A binder at this site on human EPS8L2 (epidermal growth factor receptor kinase substrate 8-like protein 2) faces a mixed chemical problem. Nonpolar side chains that favor burial lie beside acidic groups and backbone atoms that need polar partners once water is displaced. The binder here is a nanobody, with three binding loops (CDR1 to CDR3) on a supporting framework.

Target sequence: MHETSQYHVQHLATFIMDKSEAITSVDDAIRKLVQLSSKEKIWTQEMLLQVNDQSLRLLDIESQEELEDFPLPTVQRSQTVLNQLRYPSVLLLVCQDSEQSKPDVHFFHCDEVEAELVHEDIESALADCRLGKKMRPQTLKGHQEKIRQRQSILPPP

Starting nanobody: EVQLVESGGGLVQPGGSLRLSCAASGFQFKNYAMSWVRQAPGKGLEWVATISRSGGETDYVDSVQGRFTISRDNAKKSLYLQMNSLRAEDTAVYYCAREPFRYYNSKLYSDKRGQGTLVTVSS

Predicted complex (target, then binder):
């Protein structure tokens, strides 16, 4: 069982990996982030990133309200991005639920604990998940309902 | 339960003004960036404007820049859209939308939206 860890992070940006937006790889997304940073267009948001045996959770720092939840099976990739930005230590996450047609790429600045250490903790949790630990059904269903609502900004049928 | 309730829509003449409101409940409003999106008759959703969680940063679609102002009052858990110099092409159902993250390449995404308020700009 992976113990729960918690990290101070700043959300920098999220991109949908969409060919029509010229984002077909994490390298494309990193290039877009660098462009935004050079134009000073990034809106930072402080959060807590919590790593547990079922999910990566994002919480508001002051209220501890859950802002988002990424079940571990929906996390396709964790990667560090070092010294390519005005932010020296950046964590990248690629997430896609089965209801999403395209993955999201999320970027976080890791200001207290270096992104490499956060990344290693996430990789450990992902490895444990891939080695046969099952995600509880209610957690996955809750995430799928949020994604369905997120993707249905259009009126329901 | 997360709820967003839009109000303030109506019939207005071209060149007129309206102020839309959105009342939020069931979540910590101050923790989310908020957007207005709209849907004209027979068309898809169009992003209109976004405001950061503190209210310090705003962004607008080009067609409304300089005419519309997005604002928020975190103490009242309310989001607003002041619409000036209205044109016929602004006719749409306007939705208040909550954003868990700032998306830079798809400004149409939101994880929760209200039921909308109709704005009709017509002589």

All structures and binding changes come from computational prediction, not measurement. Residues are numbered sequentially along each chain, without an antibody numbering scheme. Each mutant is made from, and compared with, the best design so far.

## Mutant 1: Q28T+E57S+N105G

The binder's Gln28 (CDR1) contacts target Glu65, and its Glu57 (CDR2) rests on target Trp43. Its Asn105 (CDR3) meets target Phe15, Ile16, Glu21 and Ile23, hydrogen bonding to the Ile16 backbone. Does Q28T+E57S+N105G help or hurt?

Result: It helps predicted binding, and all three mutations are carried forward. Thr28 hydrogen bonds to Glu65, Ser57 stays against Trp43, and Gly105 keeps little contact. Binder Tyr104 gains a backbone hydrogen bond with target Ile16, perhaps allowed by glycine's flexibility, but no single mutation can take the credit.

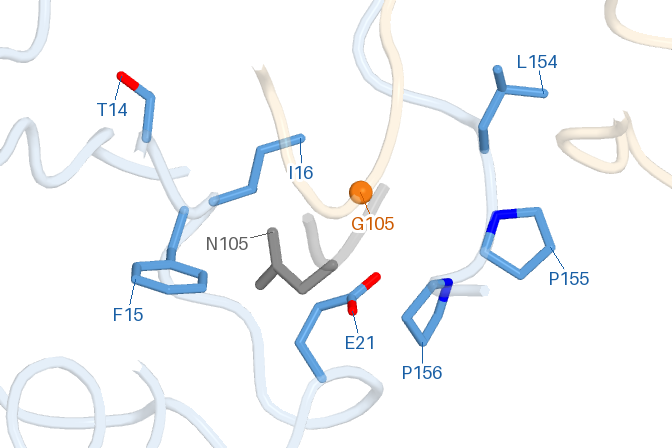
N105G, with the old side chain gray, the new residue orange and target residues, including Phe15, Ile16 and Glu21, blue. Dashes in these pictures mark polar contacts in a single prediction; some don't hold up in repeat predictions, and the text doesn't count them.

## Mutant 2: N31H+S57E

Binder Asn31 (CDR1) lies against target Asp60 and hydrogen bonds to Ser63 and Glu65, while binder Ser57 touches target Trp43. Put plainly, does N31H+S57E help or harm binding?

Result: It harms predicted binding and is dropped. His31 keeps only Glu65 of those partners, Glu57 touches target Trp43 and Pro157, and the binder shifts. The larger histidine may fit poorly, though either mutation could be responsible.

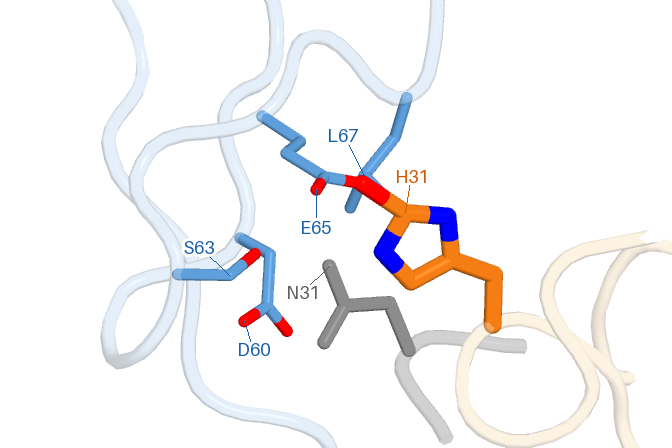
N31H beside target Asp60, Ser63, Glu65 and Leu67.

## Mutant 3: Y103F

Binder Tyr103 (CDR3) sits against target Thr14. Is Y103F, which removes only its hydroxyl, likely to be harmful to binding?

Result: Yes, it is predicted to be very harmful, so tyrosine stays. The mutant cannot be placed reliably on the target. This suggests a polar role for the hydroxyl, although the Thr14 contact alone does not explain the loss.

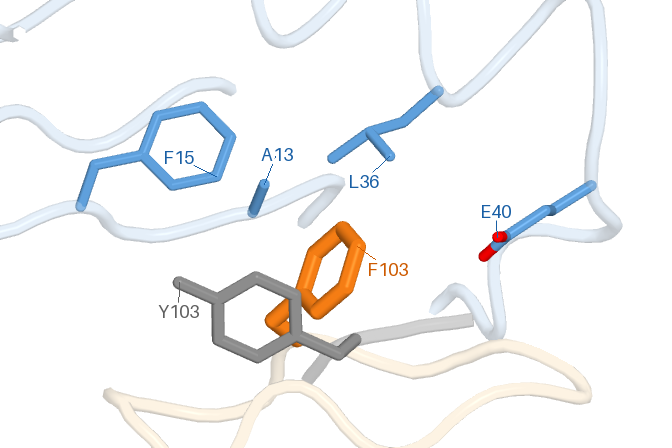
Y103F near target Ala13, Phe15 and Leu36, with the old binder overlaid on the new pose.

## Mutant 4: S57W

Binder Ser57 lies against the ring of target Trp43. Would the S57W mutant be a stronger or a weaker candidate for binding?

Result: Far weaker, by prediction, and serine is kept. No dependable binding arrangement emerges. Aromatic rings can stack, but there may be no room for another one here.

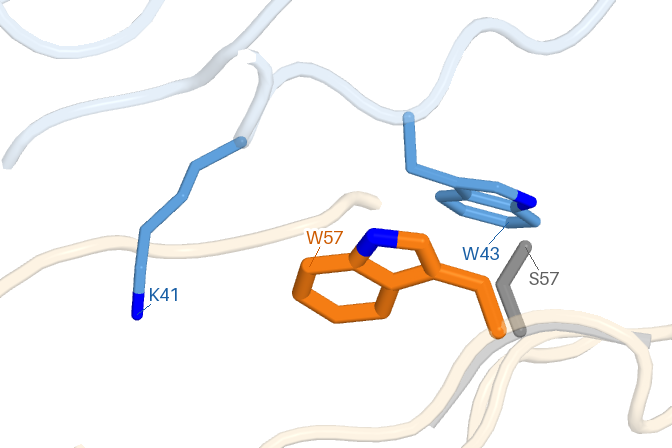
S57W with target Lys41 and Trp43.

## Mutant 5: R53E

Binder Arg53 (CDR2) leans on target Gln45 and forms a salt bridge with Asp60. Does R53E help or hurt?

Result: It hurts predicted binding badly and is set aside. The binder's position becomes uncertain. Reversing the charge probably replaces attraction to Asp60 with repulsion from an acidic patch.

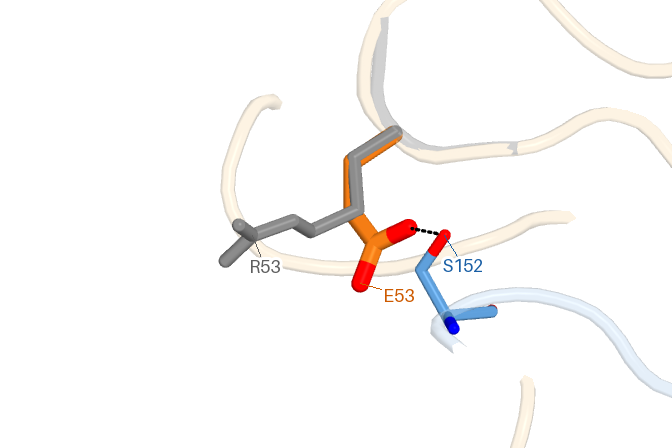
R53E and target Ser152, with the old binder overlaid on the new pose.

## Mutant 6: R53M

Methionine offers a long, nonpolar substitute for binder Arg53, which meets target Gln45 and Asp60. Does R53M help or harm binding?

Result: It harms modelled binding and is not kept. Met53 still touches Gln45, but the salt bridge disappears and the binder moves. Packing alone seems insufficient at this position.

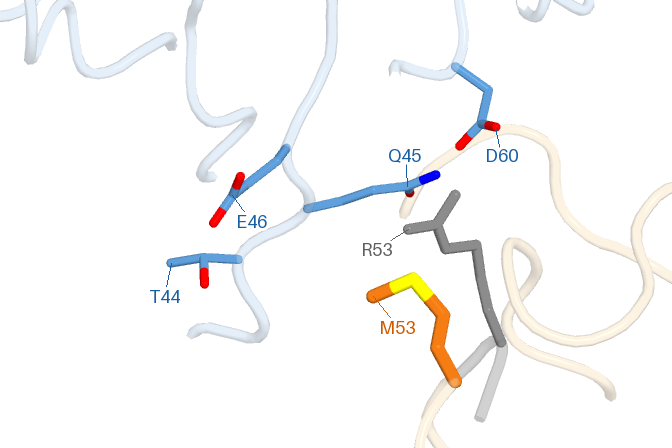
R53M among target Thr44, Gln45, Glu46 and Asp60.

## Mutant 7: R53Q

Glutamine is polar but lacks the charge that pairs binder Arg53 with target Asp60. Is R53Q likely to be harmful?

Result: No, it is predicted to be highly beneficial, and this becomes the best design so far. Gln53 hydrogen bonds to the backbone of target Thr44. Binder Tyr32 now bonds to target Asp60, and binder Thr28 switches from target Glu65 to Glu62. Position 53 may need a hydrogen bond donor more than a charge: arginine and glutamine side chains supply one, whereas glutamate and methionine do not.

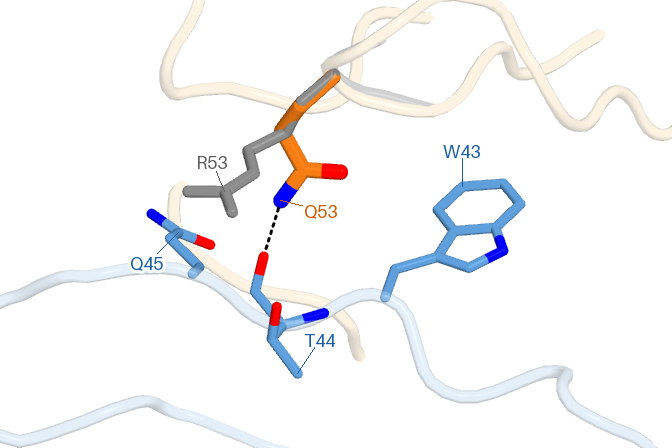
R53Q by target Trp43, Thr44 and Gln45, with the old binder overlaid on the new pose.

## Mutant 8: S106T

Binder Ser106 (CDR3) only grazes target Ile16 and Pro155. Would S106T make a stronger or a weaker candidate?

Result: Neither; predicted binding is about equivalent, and serine stays. Thr106 meets target Leu154, while binder Tyr104 loses its backbone bond to Ile16. The gains and losses may cancel.

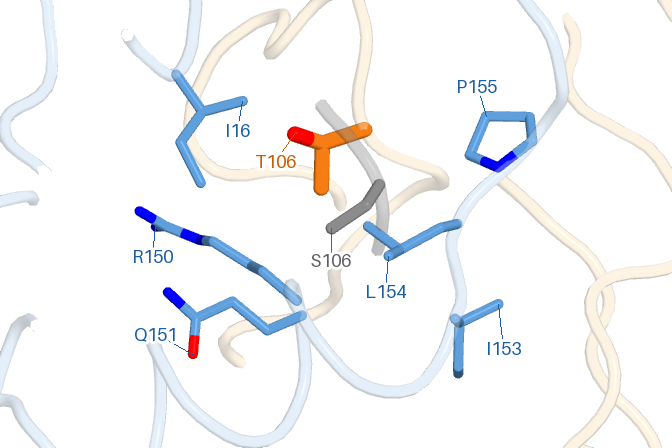
S106T with target Ile16, Ile153, Leu154 and Pro155.

## Mutant 9: K107F

Binder Lys107 (CDR3) rests against target Gln151. Does K107F help or hurt?

Result: It hurts greatly in the prediction, so lysine is retained. The modelled complex is too uncertain to assign contacts. A rigid, nonpolar ring may suit this spot less well than a flexible, charged chain.

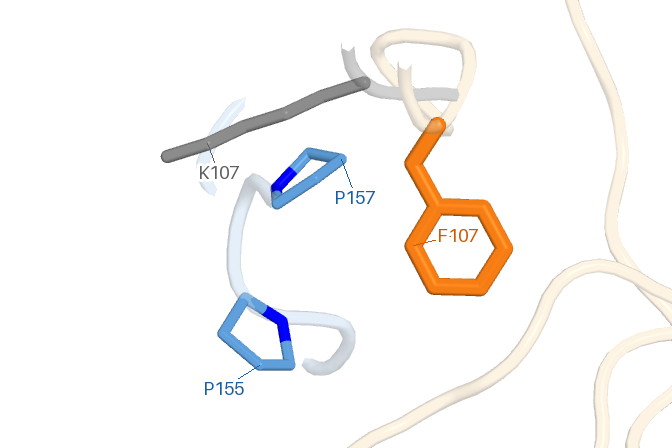
K107F near target Pro155 and Pro157, with the old binder overlaid on the new pose.

## Mutant 10: F27N

Binder Phe27 (CDR1) makes only glancing contact with target Glu65. Does F27N help or harm binding?

Result: It severely harms predicted binding and is discarded. The binder finds no convincing placement, which such slight contact cannot explain. Phenylalanine here often supports CDR1 from within, so the loop may lose its shape.

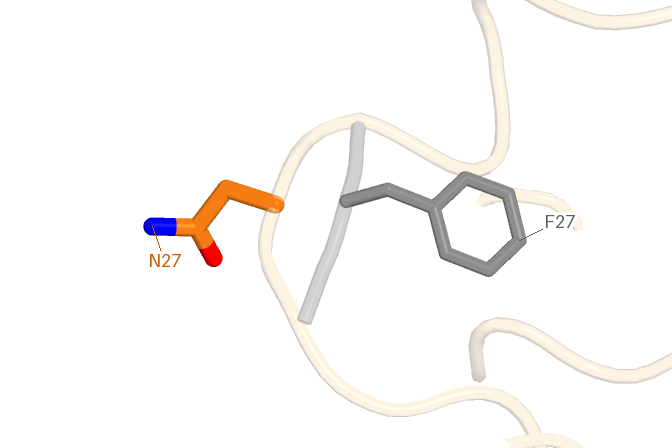
F27N, with the old binder overlaid on the new pose and no target residue close enough to draw.

## Mutant 11: S110F

Binder Ser110 (CDR3) lightly brushes target Arg150 and Ile153. Is S110F likely to be harmful?

Result: No, a slight benefit is predicted, and the mutation is carried forward. Phe110 lies against target Gln151 and Ile153, and its backbone hydrogen bonds with that of Gln151. The ring probably covers nonpolar surface that serine leaves open.

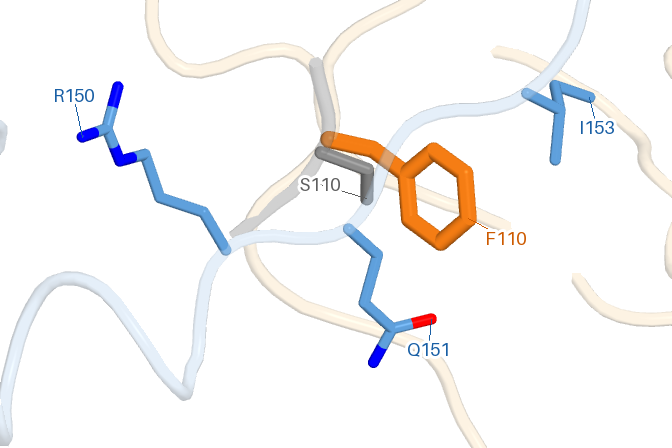
S110F beside target Arg150, Gln151 and Ile153.

## Mutant 12: A33G

Binder Ala33 (CDR1) touches target Trp43. Would A33G make a stronger or a weaker candidate?

Result: Neither; it seems equivalent in the prediction, and alanine stays. Gly33 scarcely reaches Trp43, but binder Tyr104 regains its backbone bond with target Ile16. The methyl group appears dispensable, perhaps because other contacts compensate.

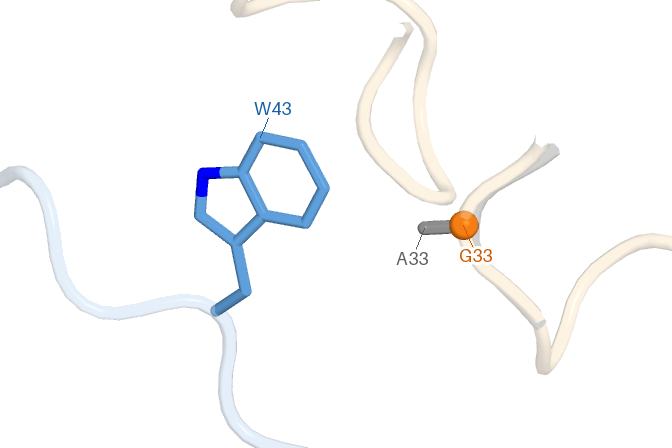
A33G next to target Trp43.

## Mutant 13: Y109T

Binder Tyr109 (CDR3) lies against target Arg150. Does Y109T help or hurt?

Result: Neither, as computed, so tyrosine remains. Thr109 keeps the Arg150 contact and adds a hydrogen bond to target Ser152, which may offset losing the ring.

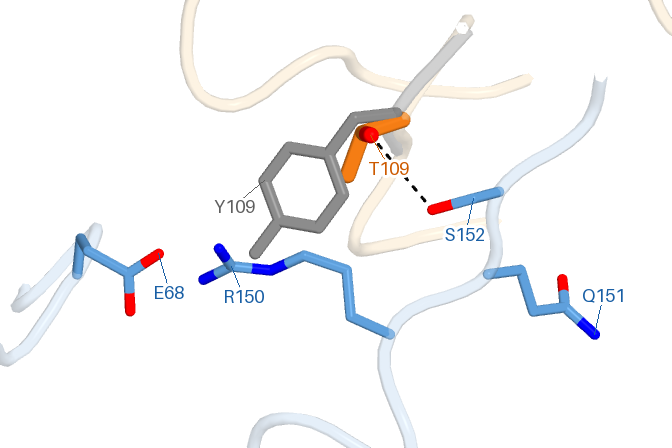
Y109T with target Glu68, Arg150, Gln151 and Ser152.

## Mutant 14: I51Y+F101Q+S106D

Binder Ile51 (CDR2) just reaches target Trp43, and binder Phe101 (CDR3) nestles among target His11, Thr14, Leu58, Glu68 and His106. Binder Ser106 now hydrogen bonds to target Glu21. Does I51Y+F101Q+S106D help or harm binding?

Result: It harms predicted binding greatly, and none of the mutations is kept. No trustworthy complex emerges. Losing the Phe101 ring, placing an acid beside Glu21 or crowding CDR2 could each contribute, but their effects cannot be separated.

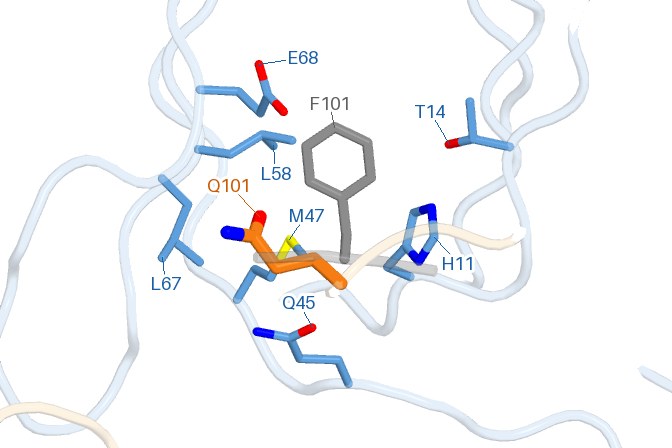
F101Q among target His11, Thr14, Leu58 and Glu68.

## What the target asks of a binder

The best design overall is mutant 11, which carries Q28T+R53Q+E57S+N105G+S110F. Its interface is modelled with confidence, and its predicted binding is far better than that of the starting nanobody.

Final sequence: EVQLVESGGGLVQPGGSLRLSCAASGFTFKNYAMSWVRQAPGKGLEWVATISQSGGSTDYVDSVQGRFTISRDNAKKSLYLQMNSLRAEDTAVYYCAREPFRYYGSKLYFDKRGQGTLVTVSS

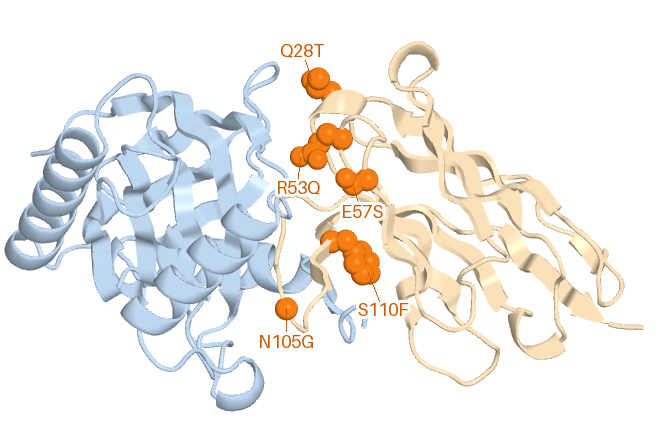
The final complex, with the target pale blue, the binder pale orange and side chains that differ from the start as orange spheres.

The predictions favor an interface built around an aromatic CDR3. Binder Phe101 sits by target His11 and Leu58, binder Tyr103 hydrogen bonds to target Asp104, and binder Tyr104 covers target Ala13, Phe15 and Leu36. The loop's backbone pairs with target Thr14, Gln151 and Ile153, and phenylalanine at binder position 110 adds a little.

Around this core, they favor a neutral hydrogen bond donor at binder position 53, the clearest single gain. The best design also sets small side chains against target Trp43 and polar CDR1 groups against target Asp60 and Glu62. Binder positions 33, 106 and 109 tolerate the single mutations tried.

The predictions argue against glutamate or methionine at binder position 53, bulky rings at 57 or 107, and removing the Tyr103 hydroxyl. They also favor keeping binder Phe27, since a residue can matter greatly while hardly meeting the target.